# Tuning a nanobody against ribonuclease VapC

The target is ribonuclease VapC from Actinomycetes: MIVIDASAVVDLLVSTGKISTVVAKRIDVEDTVFAPVHFDYEVAKVIRRLFLSQKIDRVRADAAMDALPLLPIARFELLDLLPRVWSLRDNAFTGDALYLALAEKFGCPLVTTDSKLSNTPGHHAVIEYLTA

The starting nanobody, numbered sequentially rather than by an antibody scheme: QVQLVESGGRLVQTGGSLRLSCAASGDLSGSLFIGWFRQAPGKEREFVAAILTKSDNTYYADSVAGRFTISRDNAKNTVALQMNSLKPEDTAIYYCAAGLQAFNLDLIDYWGQGTQVTVSS

In silico complex, binder last:
């Protein structure tokens, strides 16, 4: 069981580097992958930014957005996480704190490709930082 | 174990049409896309067309958009590529492929053996 963040899923859906295969392999060995529901918004925001900055073309952006709901990722509601998110307010952006809170709640690793999450203090989630 | 077997490649004249077929066997539930790549002599393998395995959404390279059509027959577990208005630059080995991305060769989990398409002038 793992929690996955938007950075890892964006790399899975759009990266042409080795990081995409690292993420794919990590997901493939898990029976259950979770994300808080704001995850879908965060992925869409990054894909939109990549498209508008011409880092990916329209066909790639469209394919990534169409694939996102088909990924085997279970979404979790945000309200139950807010008390813990608020207790993390001095150490993490609210969006990052939602991933940390969910990983703590389930007692499982948070998988990310964003190094800034691995350096966040004040939580007890196990961070699994993936690199190429 | 997934197997992909292409058929239908042959010699055609410029302006002609050709239909390729890819028979898939095994469990494709781990793949999000099934589609076609091609490799011309001395060139790298390039994306042609793809379809999502769980919907009707289709994607095409700019070089083939409007001329090629990808379709799926779930009853026969096949994916077809209808190629119209063929040009000499369409000459290549065409590969059926399935994976997690339509565009990243490293995320293609399964490749067919390839079928040769030759377009003469």
């Amino acid at each position: 069981m793992i929690v996955i963040d938007a950075s890892a899923v964006v790399d899975l859906l759009v990266s042409t580097g080795k990081i995409s295969t690292v993420v794919a392999k990590r997901i493939d060995v898990e029976d259950t992958v979770f994300a808080p529901v704001h995850f879908d918004y965060e992925v869409a925001k990054v894909i939109r930014r990549l498209f508008l900055s011409q880092k990916i073309d329209r066909v790639r952006a469209d394919a990534a957005m169409d694939a996102l709901p088909l990924l085997p990722i279970a979404r979790f509601e945000l309200l139950d996480l807010l008390p813990r998110v608020w207790s993390l307010r001095d150490n993490a952006f609210t969006g990052d704190a939602l991933y940390l809170a969910l990983a703590e709640k389930f007692g499982c690793p948070l998988v990310t490709t964003d190094s800034k999450l691995s350096n966040t203090p004040g939580h007890h989630a196990v961070i699994e930082y993936l690199t190429a | 174990q997934v197997q992909l077997v292409e058929s239908g490649g042959r010699l055609v004249q410029t302006g002609g049409s050709l239909r390729l077929s890819c028979a898939a066997s095994g469990d494709l539930s781990g793949s999000l896309f099934i589609g076609w790549f091609r490799q011309a002599p001395g060139k790298e393998r390039e994306f042609v067309a793809a379809i999502l395995t769980k919907s009707d959404n289709t994607y095409y390279a700019d070089s083939v958009a409007g001329r090629f059509t990808i379709s799926r027959d779930n009853a026969k577990n096949t994916v077809a590529l209808q190629m119209n208005s063929l040009k000499p630059e369409d000459t290549a080995i065409y590969y059926c492929a399935a994976g997690l991305q339509a565009f990243n060769l490293d995320l293609i989990d399964y490749w067919g053996q390839g079928t040769q398409v030759t377009v003469s002038s």

All structures and binding outcomes here come from computation, not from experiments.

## 1. Asn57His

Binder Asn57, in CDR2, hydrogen-bonds to Asp66 on a target helix. Mutating it to histidine leaves predicted binding about the same, so the starting design remains the template. His57 keeps the hydrogen bond and also rests against Asp66, which suggests that either side chain can serve as this carboxylate's partner.

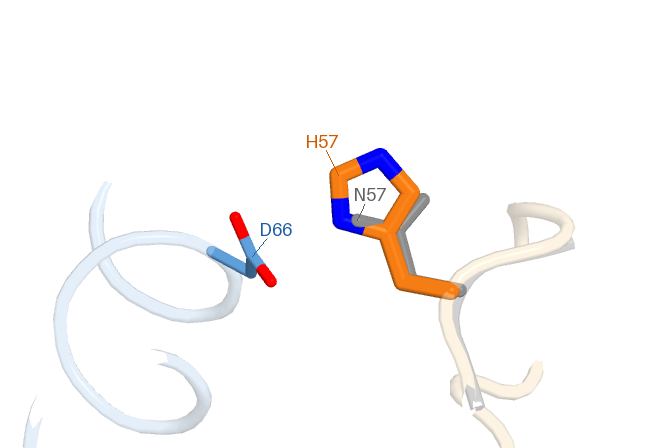
Asn57His beside target Asp66, with the old side chain in gray, the new one in orange and target residues in blue. Dashes in these pictures mark polar contacts in a single prediction; the text counts only contacts that most of the models share.

## 2. Gln101Phe

In CDR3, Gln101 hydrogen-bonds to the backbone of target Leu12 and Ser15 and touches Leu13 and Val14. Phenylalanine here makes little difference to predicted binding, and the template stays. The ring lies against target Leu13, Ala63 and Ala64, so new nonpolar contact may offset the lost hydrogen bonds.

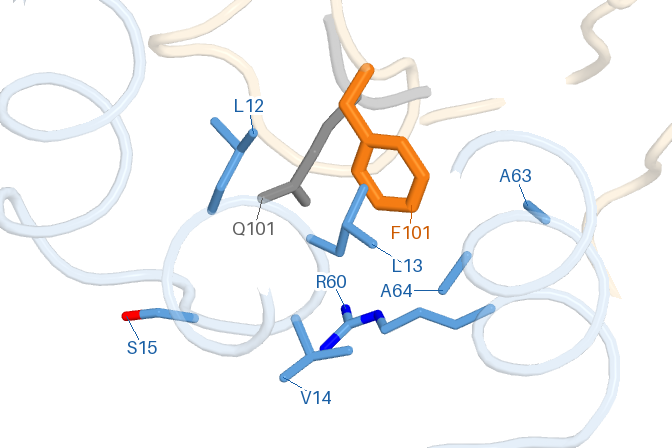
Gln101Phe with target Leu12 through Ser15, Arg60, Ala63 and Ala64.

## 3. Asp56Thr

Asp56 sits in CDR2 without any lasting target contact. Replacing it with threonine is predicted to boost binding, and this variant becomes the template. Thr56 makes no lasting contact either, so contacts do not explain the gain. Removing a negative charge from a loop facing the target's acidic Asp62 and Asp66 is one possible benefit.

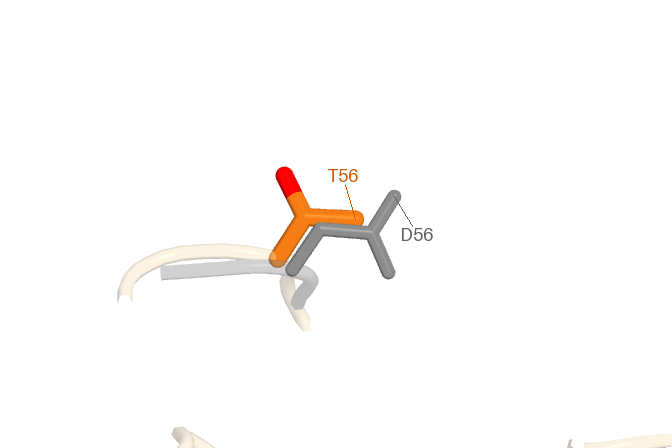
Asp56Thr, with no target residue near enough to be drawn.

## 4. Asn57Lys, Gln101Tyr, Phe103Gln and Asn104Gln

Four interface residues change together. In the template, Asn57 bonds to target Asp66, Gln101 holds the Leu12 to Ser15 stretch, Phe103 covers Val59, Arg60 and Ala63, and Asn104 bonds to Ser20 and the Ser15 backbone.

The combination is predicted to diminish binding sharply and is dropped. No reliable pose emerges, so the new contacts are unknown and no single mutation can be blamed.

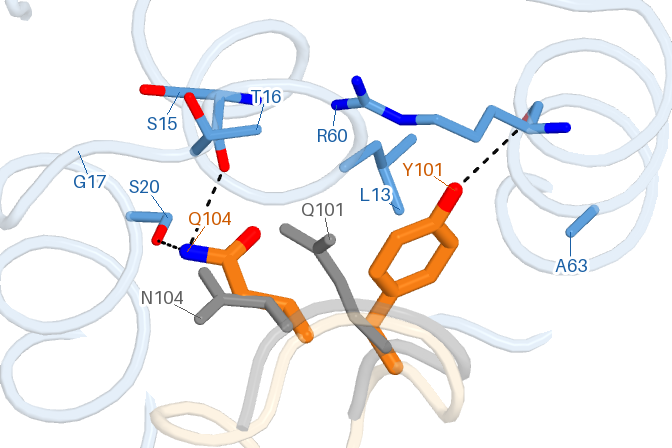
Gln101Tyr and Asn104Gln among target residues including Leu13, Ser15, Ser20 and Ala63.

## 5. Leu52Lys

Leu52 of CDR2 lies against target Asp66 and Leu70. Lysine in its place is predicted to diminish binding greatly, so the template keeps leucine. The modelled complex is too uncertain to show contacts. Although a nearby aspartate could attract lysine, the spot beside Leu70 probably needs a nonpolar side chain, and burying a charge is costly.

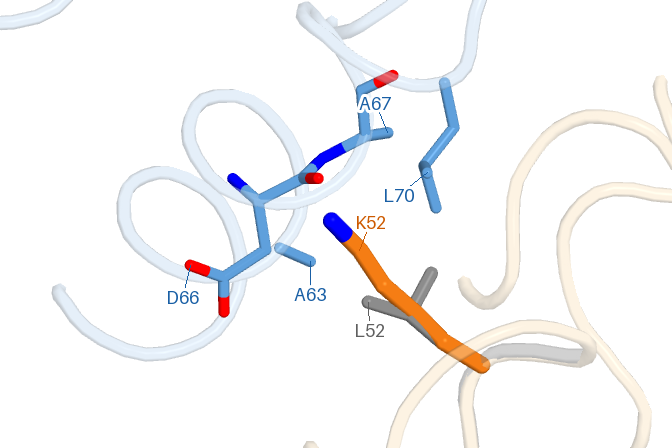
Leu52Lys laid onto the template's pose, with target Ala63, Asp66, Ala67 and Leu70.

## 6. Phe33Tyr, Lys54Arg, Tyr59His and Leu107Val

These mutations span all three CDRs. Phe33 touches target Ala63 and Ala67, Lys54 touches Leu70, and Leu107 touches Ser20 and Thr21. Binder Tyr59 spreads over target Val59, Asp62, Ala63 and Asp66, hydrogen-bonding to the last.

Together they are predicted to diminish binding severely, and none is kept. Tyr33 and Arg54 add hydrogen bonds to the target backbone, but His59 covers less of the helix and binder Asn104 loses its bond to Ser20. Those losses may outweigh the additions.

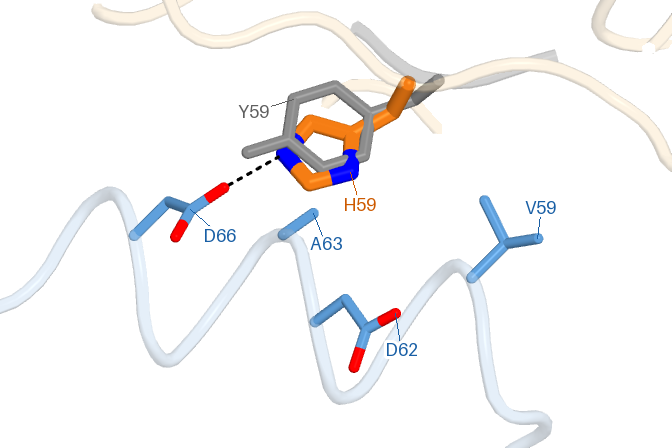
Tyr59His with target Val59, Asp62, Ala63 and Asp66.

## 7. Ser55Gly and Ala102Leu

Neither Ser55 in CDR2 nor Ala102 in CDR3 touches the target consistently. Changing them to glycine and leucine is predicted to boost binding, and both enter the template.

Leu102 grazes target Ala63, and binder Asn104 gains a hydrogen bond to the Gly17 backbone, while Tyr59 and Phe103 give up a little packing. The loops may settle more favorably, though this variant cannot separate the two mutations.

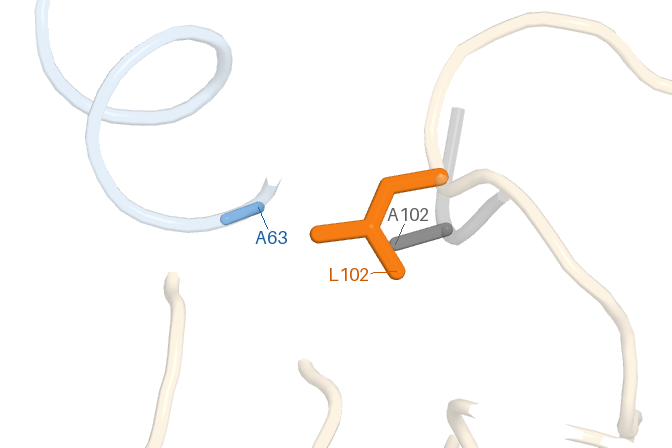
Ala102Leu beside target Ala63.

## 8. Leu102Arg and Leu107Ile

Two CDR3 leucines change: Leu102, which brushes target Ala63, and Leu107, which sits on Ser20 and Thr21. The pair is predicted to diminish binding, leaving the template as it is.

The nanobody shifts, with Arg102 skimming target Thr21 and Ala24 and Ile107 meeting Thr16 and Ser20. CDR2 loses some packing against Asp66 and Leu70, and new contacts from binder Leu32 and Phe47 apparently fail to compensate.

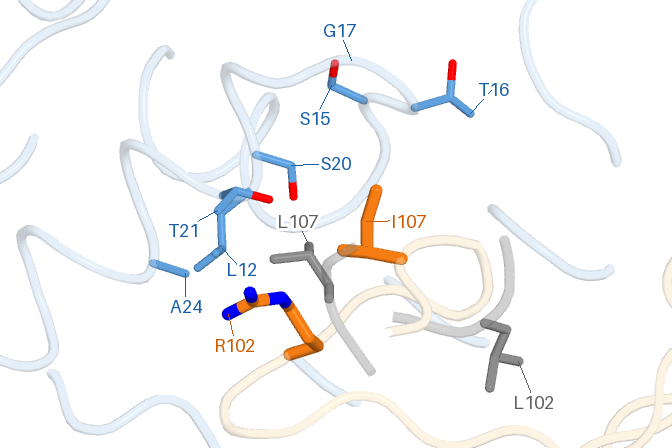
Leu107Ile and Leu102Arg with target residues including Thr16, Ser20, Thr21 and Ala24.

## 9. Tyr59Arg

Binder Tyr59 lies across target Asp62, Ala63 and Asp66 and hydrogen-bonds to Asp66. Arginine is predicted to diminish binding steeply and is not adopted.

Arg59 forms salt bridges with both aspartates, but packs only against Asp62. In CDR3, Gln101 loses target Val14 and Asn104 loses its bond to Ser15. Charge pairing seems a poor substitute for a ring seated on this helix.

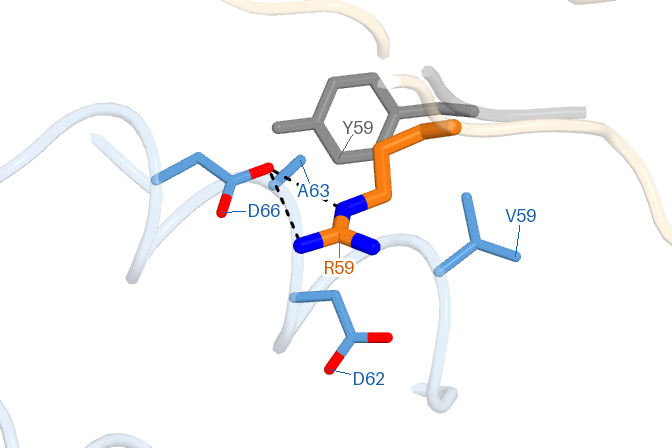
Tyr59Arg with target Val59, Asp62, Ala63 and Asp66.

## 10. Leu102Gln

This variant puts glutamine at binder Leu102, whose only contact is a light one with target Ala63. The mutation is predicted to diminish binding by a wide margin, so leucine stays. Gln102 touches Ala63 just as lightly, leaving the drop unexplained by contacts. A nonpolar residue here may help CDR3 hold its shape.

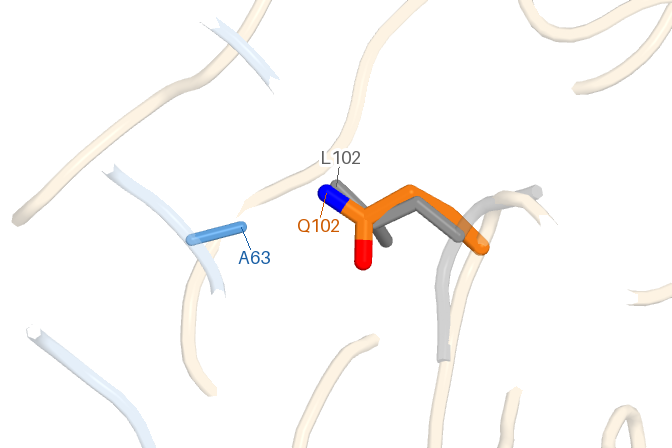
Leu102Gln beside target Ala63.

## 11. Phe33Glu, Leu52Ile, Lys54Ile and Tyr59Gln

All four original residues face one target helix: Phe33 at Ala63 and Ala67, Leu52 at Asp66 and Leu70, Lys54 at Leu70, and Tyr59 at Asp62, Ala63 and Asp66.

Replacing them is predicted to diminish binding drastically, and the template stands. There is no dependable pose to inspect. Plausibly, removing two aromatic rings while bringing an acid toward an acidic helix undermines this side of the interface.

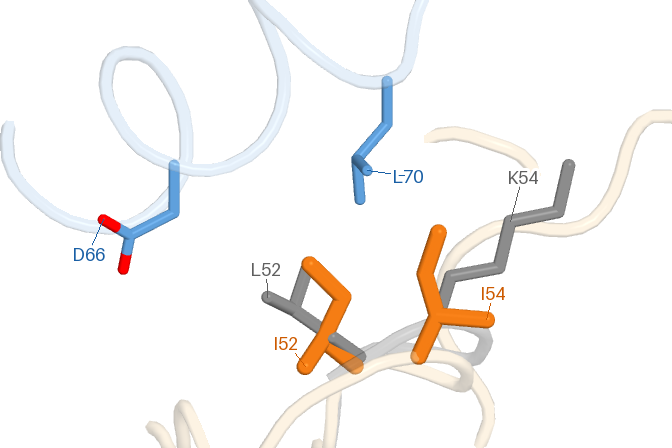
Lys54Ile and Leu52Ile laid onto the template's pose, with target Asp66 and Leu70.

## 12. Tyr59Leu

Leucine replaces binder Tyr59, the ring that covers target Asp62, Ala63 and Asp66. This is predicted to diminish binding, and tyrosine is retained.

Leu59 still touches Asp62 and Ala63 but loses both the packing and the hydrogen bond at Asp66. The penalty is milder than with arginine, suggesting that nonpolar cover over Ala63 does part of tyrosine's job.

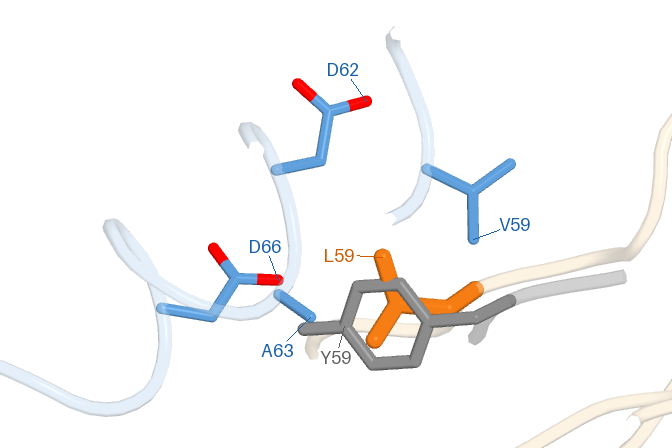
Tyr59Leu with target Val59, Asp62, Ala63 and Asp66.

## 13. Phe33Tyr, Gln101Met, Asp106Ala and Leu107Asp

In the template, Phe33 rests on target Ala63 and Ala67, Gln101 bonds to the Leu12 and Ser15 backbone, Asp106 grazes Thr21, and Leu107 covers Ser20 and Thr21.

These four mutations are predicted to diminish binding heavily and are discarded. Tyr33 bonds to the Ala63 backbone, Asp107 bonds to Ser20 and Thr21, Met101 touches only Leu13, and Ala106 still grazes Thr21. Binder Leu32 and Lys54 both leave target Leu70. Trading packing for polar contacts may be the problem, but no mutation is isolated.

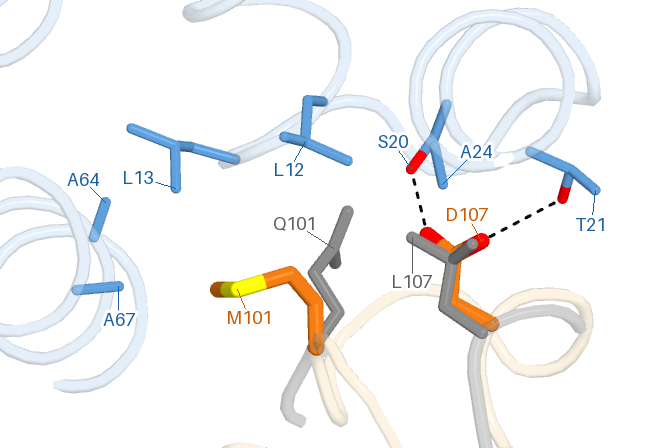
Gln101Met and Leu107Asp with target residues including Leu12, Leu13, Ser20 and Thr21.

## 14. Leu107Tyr

Binder Leu107, lying over target Ser20 and Thr21, now changes alone. Tyrosine is predicted to diminish binding strongly, so the template is unchanged.

Tyr107 reaches the backbone of target Gly17 and Lys18 and hydrogen-bonds to both. Meanwhile binder Asn104 loses its bonds to Gly17 and Ser20, so the larger ring probably crowds a well-placed neighbor.

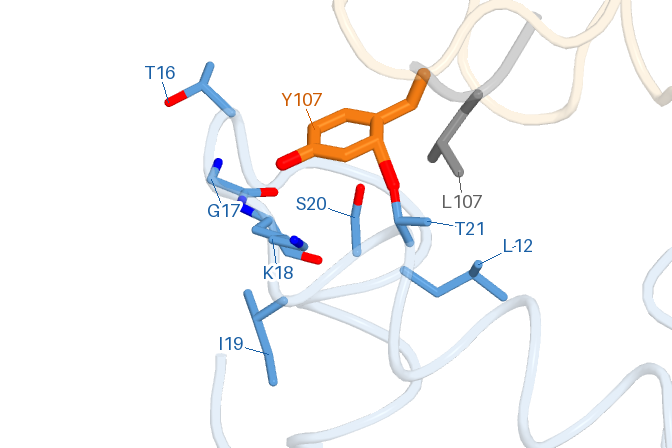
Leu107Tyr with target Leu12 and Thr16 through Thr21.

## 15. Ser31Asn, Thr53Val, Phe103Ala and Asp109Asn

Of these binder residues, only Phe103 in CDR3 has persistent target contacts, with Val59 and Arg60. Ser31, Thr53 and Asp109 sit in CDR1, CDR2 and CDR3 respectively. The set is predicted to boost binding, and all four mutations join the template.

Ala103 keeps contact with Arg60, the other three stay off the target, and binder Leu32 picks up target Leu71. A large ring at 103 looks dispensable here. Asp109Asn removes another negative charge, but the gain cannot be assigned to any one change.

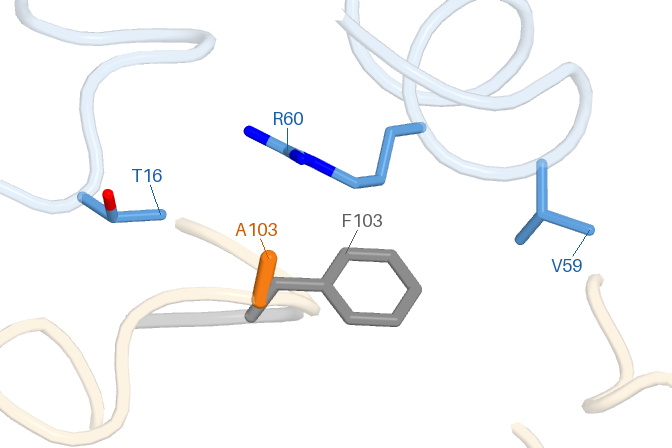
Phe103Ala with target Thr16, Val59 and Arg60.

## 16. Asn57Lys and Gln101Trp

Binder Asn57 touches and hydrogen-bonds to target Asp66, while Gln101 bonds to the Leu12 and Ser15 backbone. Lysine and tryptophan together are predicted to diminish binding greatly, and neither is carried forward.

Lys57 forms a salt bridge with Asp66, and Trp101 meets Leu13 and Ala67 without the backbone bonds. Binder Leu32, Leu102 and Asn104 also lose contacts. Since phenylalanine is tolerated at 101 in variant 2, the cause may be tryptophan's extra bulk, the lysine, or both.

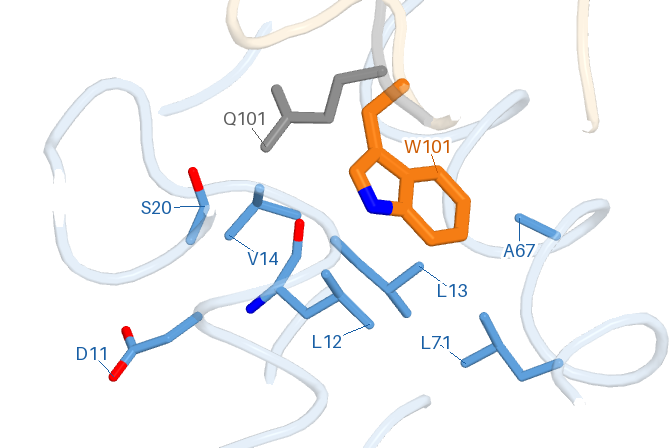
Gln101Trp with target residues including Leu12, Leu13, Val14 and Ala67.

## The resulting design

The best design overall is variant 15: QVQLVESGGRLVQTGGSLRLSCAASGDLSGNLFIGWFRQAPGKEREFVAAILVKGTNTYYADSVAGRFTISRDNAKNTVALQMNSLKPEDTAIYYCAAGLQLANLDLINYWGQGTQVTVSS

It carries Ser31Asn, Thr53Val, Ser55Gly, Asp56Thr, Ala102Leu, Phe103Ala and Asp109Asn. Together these are predicted to boost binding far beyond the starting nanobody, and the interface is modelled with confidence.

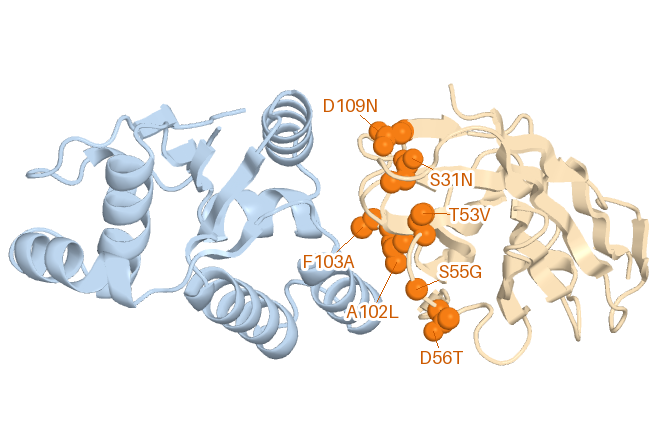
The final complex, with the target in pale blue, the binder in pale orange and side chains that differ from the start as orange spheres.

## What this target wants from a binder

Along the target surface from Asp62 to Leu71, the predictions favor nonpolar cover with well-placed hydrogen bonds. Binder Phe33 covers Ala63 and Ala67, Leu32 and Leu52 meet Leu70, and Asn57 bonds to Asp66, a role histidine can also fill. Tyr59 supplies both a ring and a hydrogen bond, and neither arginine nor leucine matches it.

From target Leu12 to Thr21, they favor neutral amides that reach the backbone, namely binder Gln101 and Asn104, although phenylalanine is tolerated at 101. Leucine is preferred at 102 and 107, while 103 can be small.

The predictions argue against lysine at 52, arginine at 59, glutamine at 102 and tyrosine at 107, even where new salt bridges or hydrogen bonds form. They favor keeping the central contacts and adjusting the residues around them, possibly including spare acidic ones.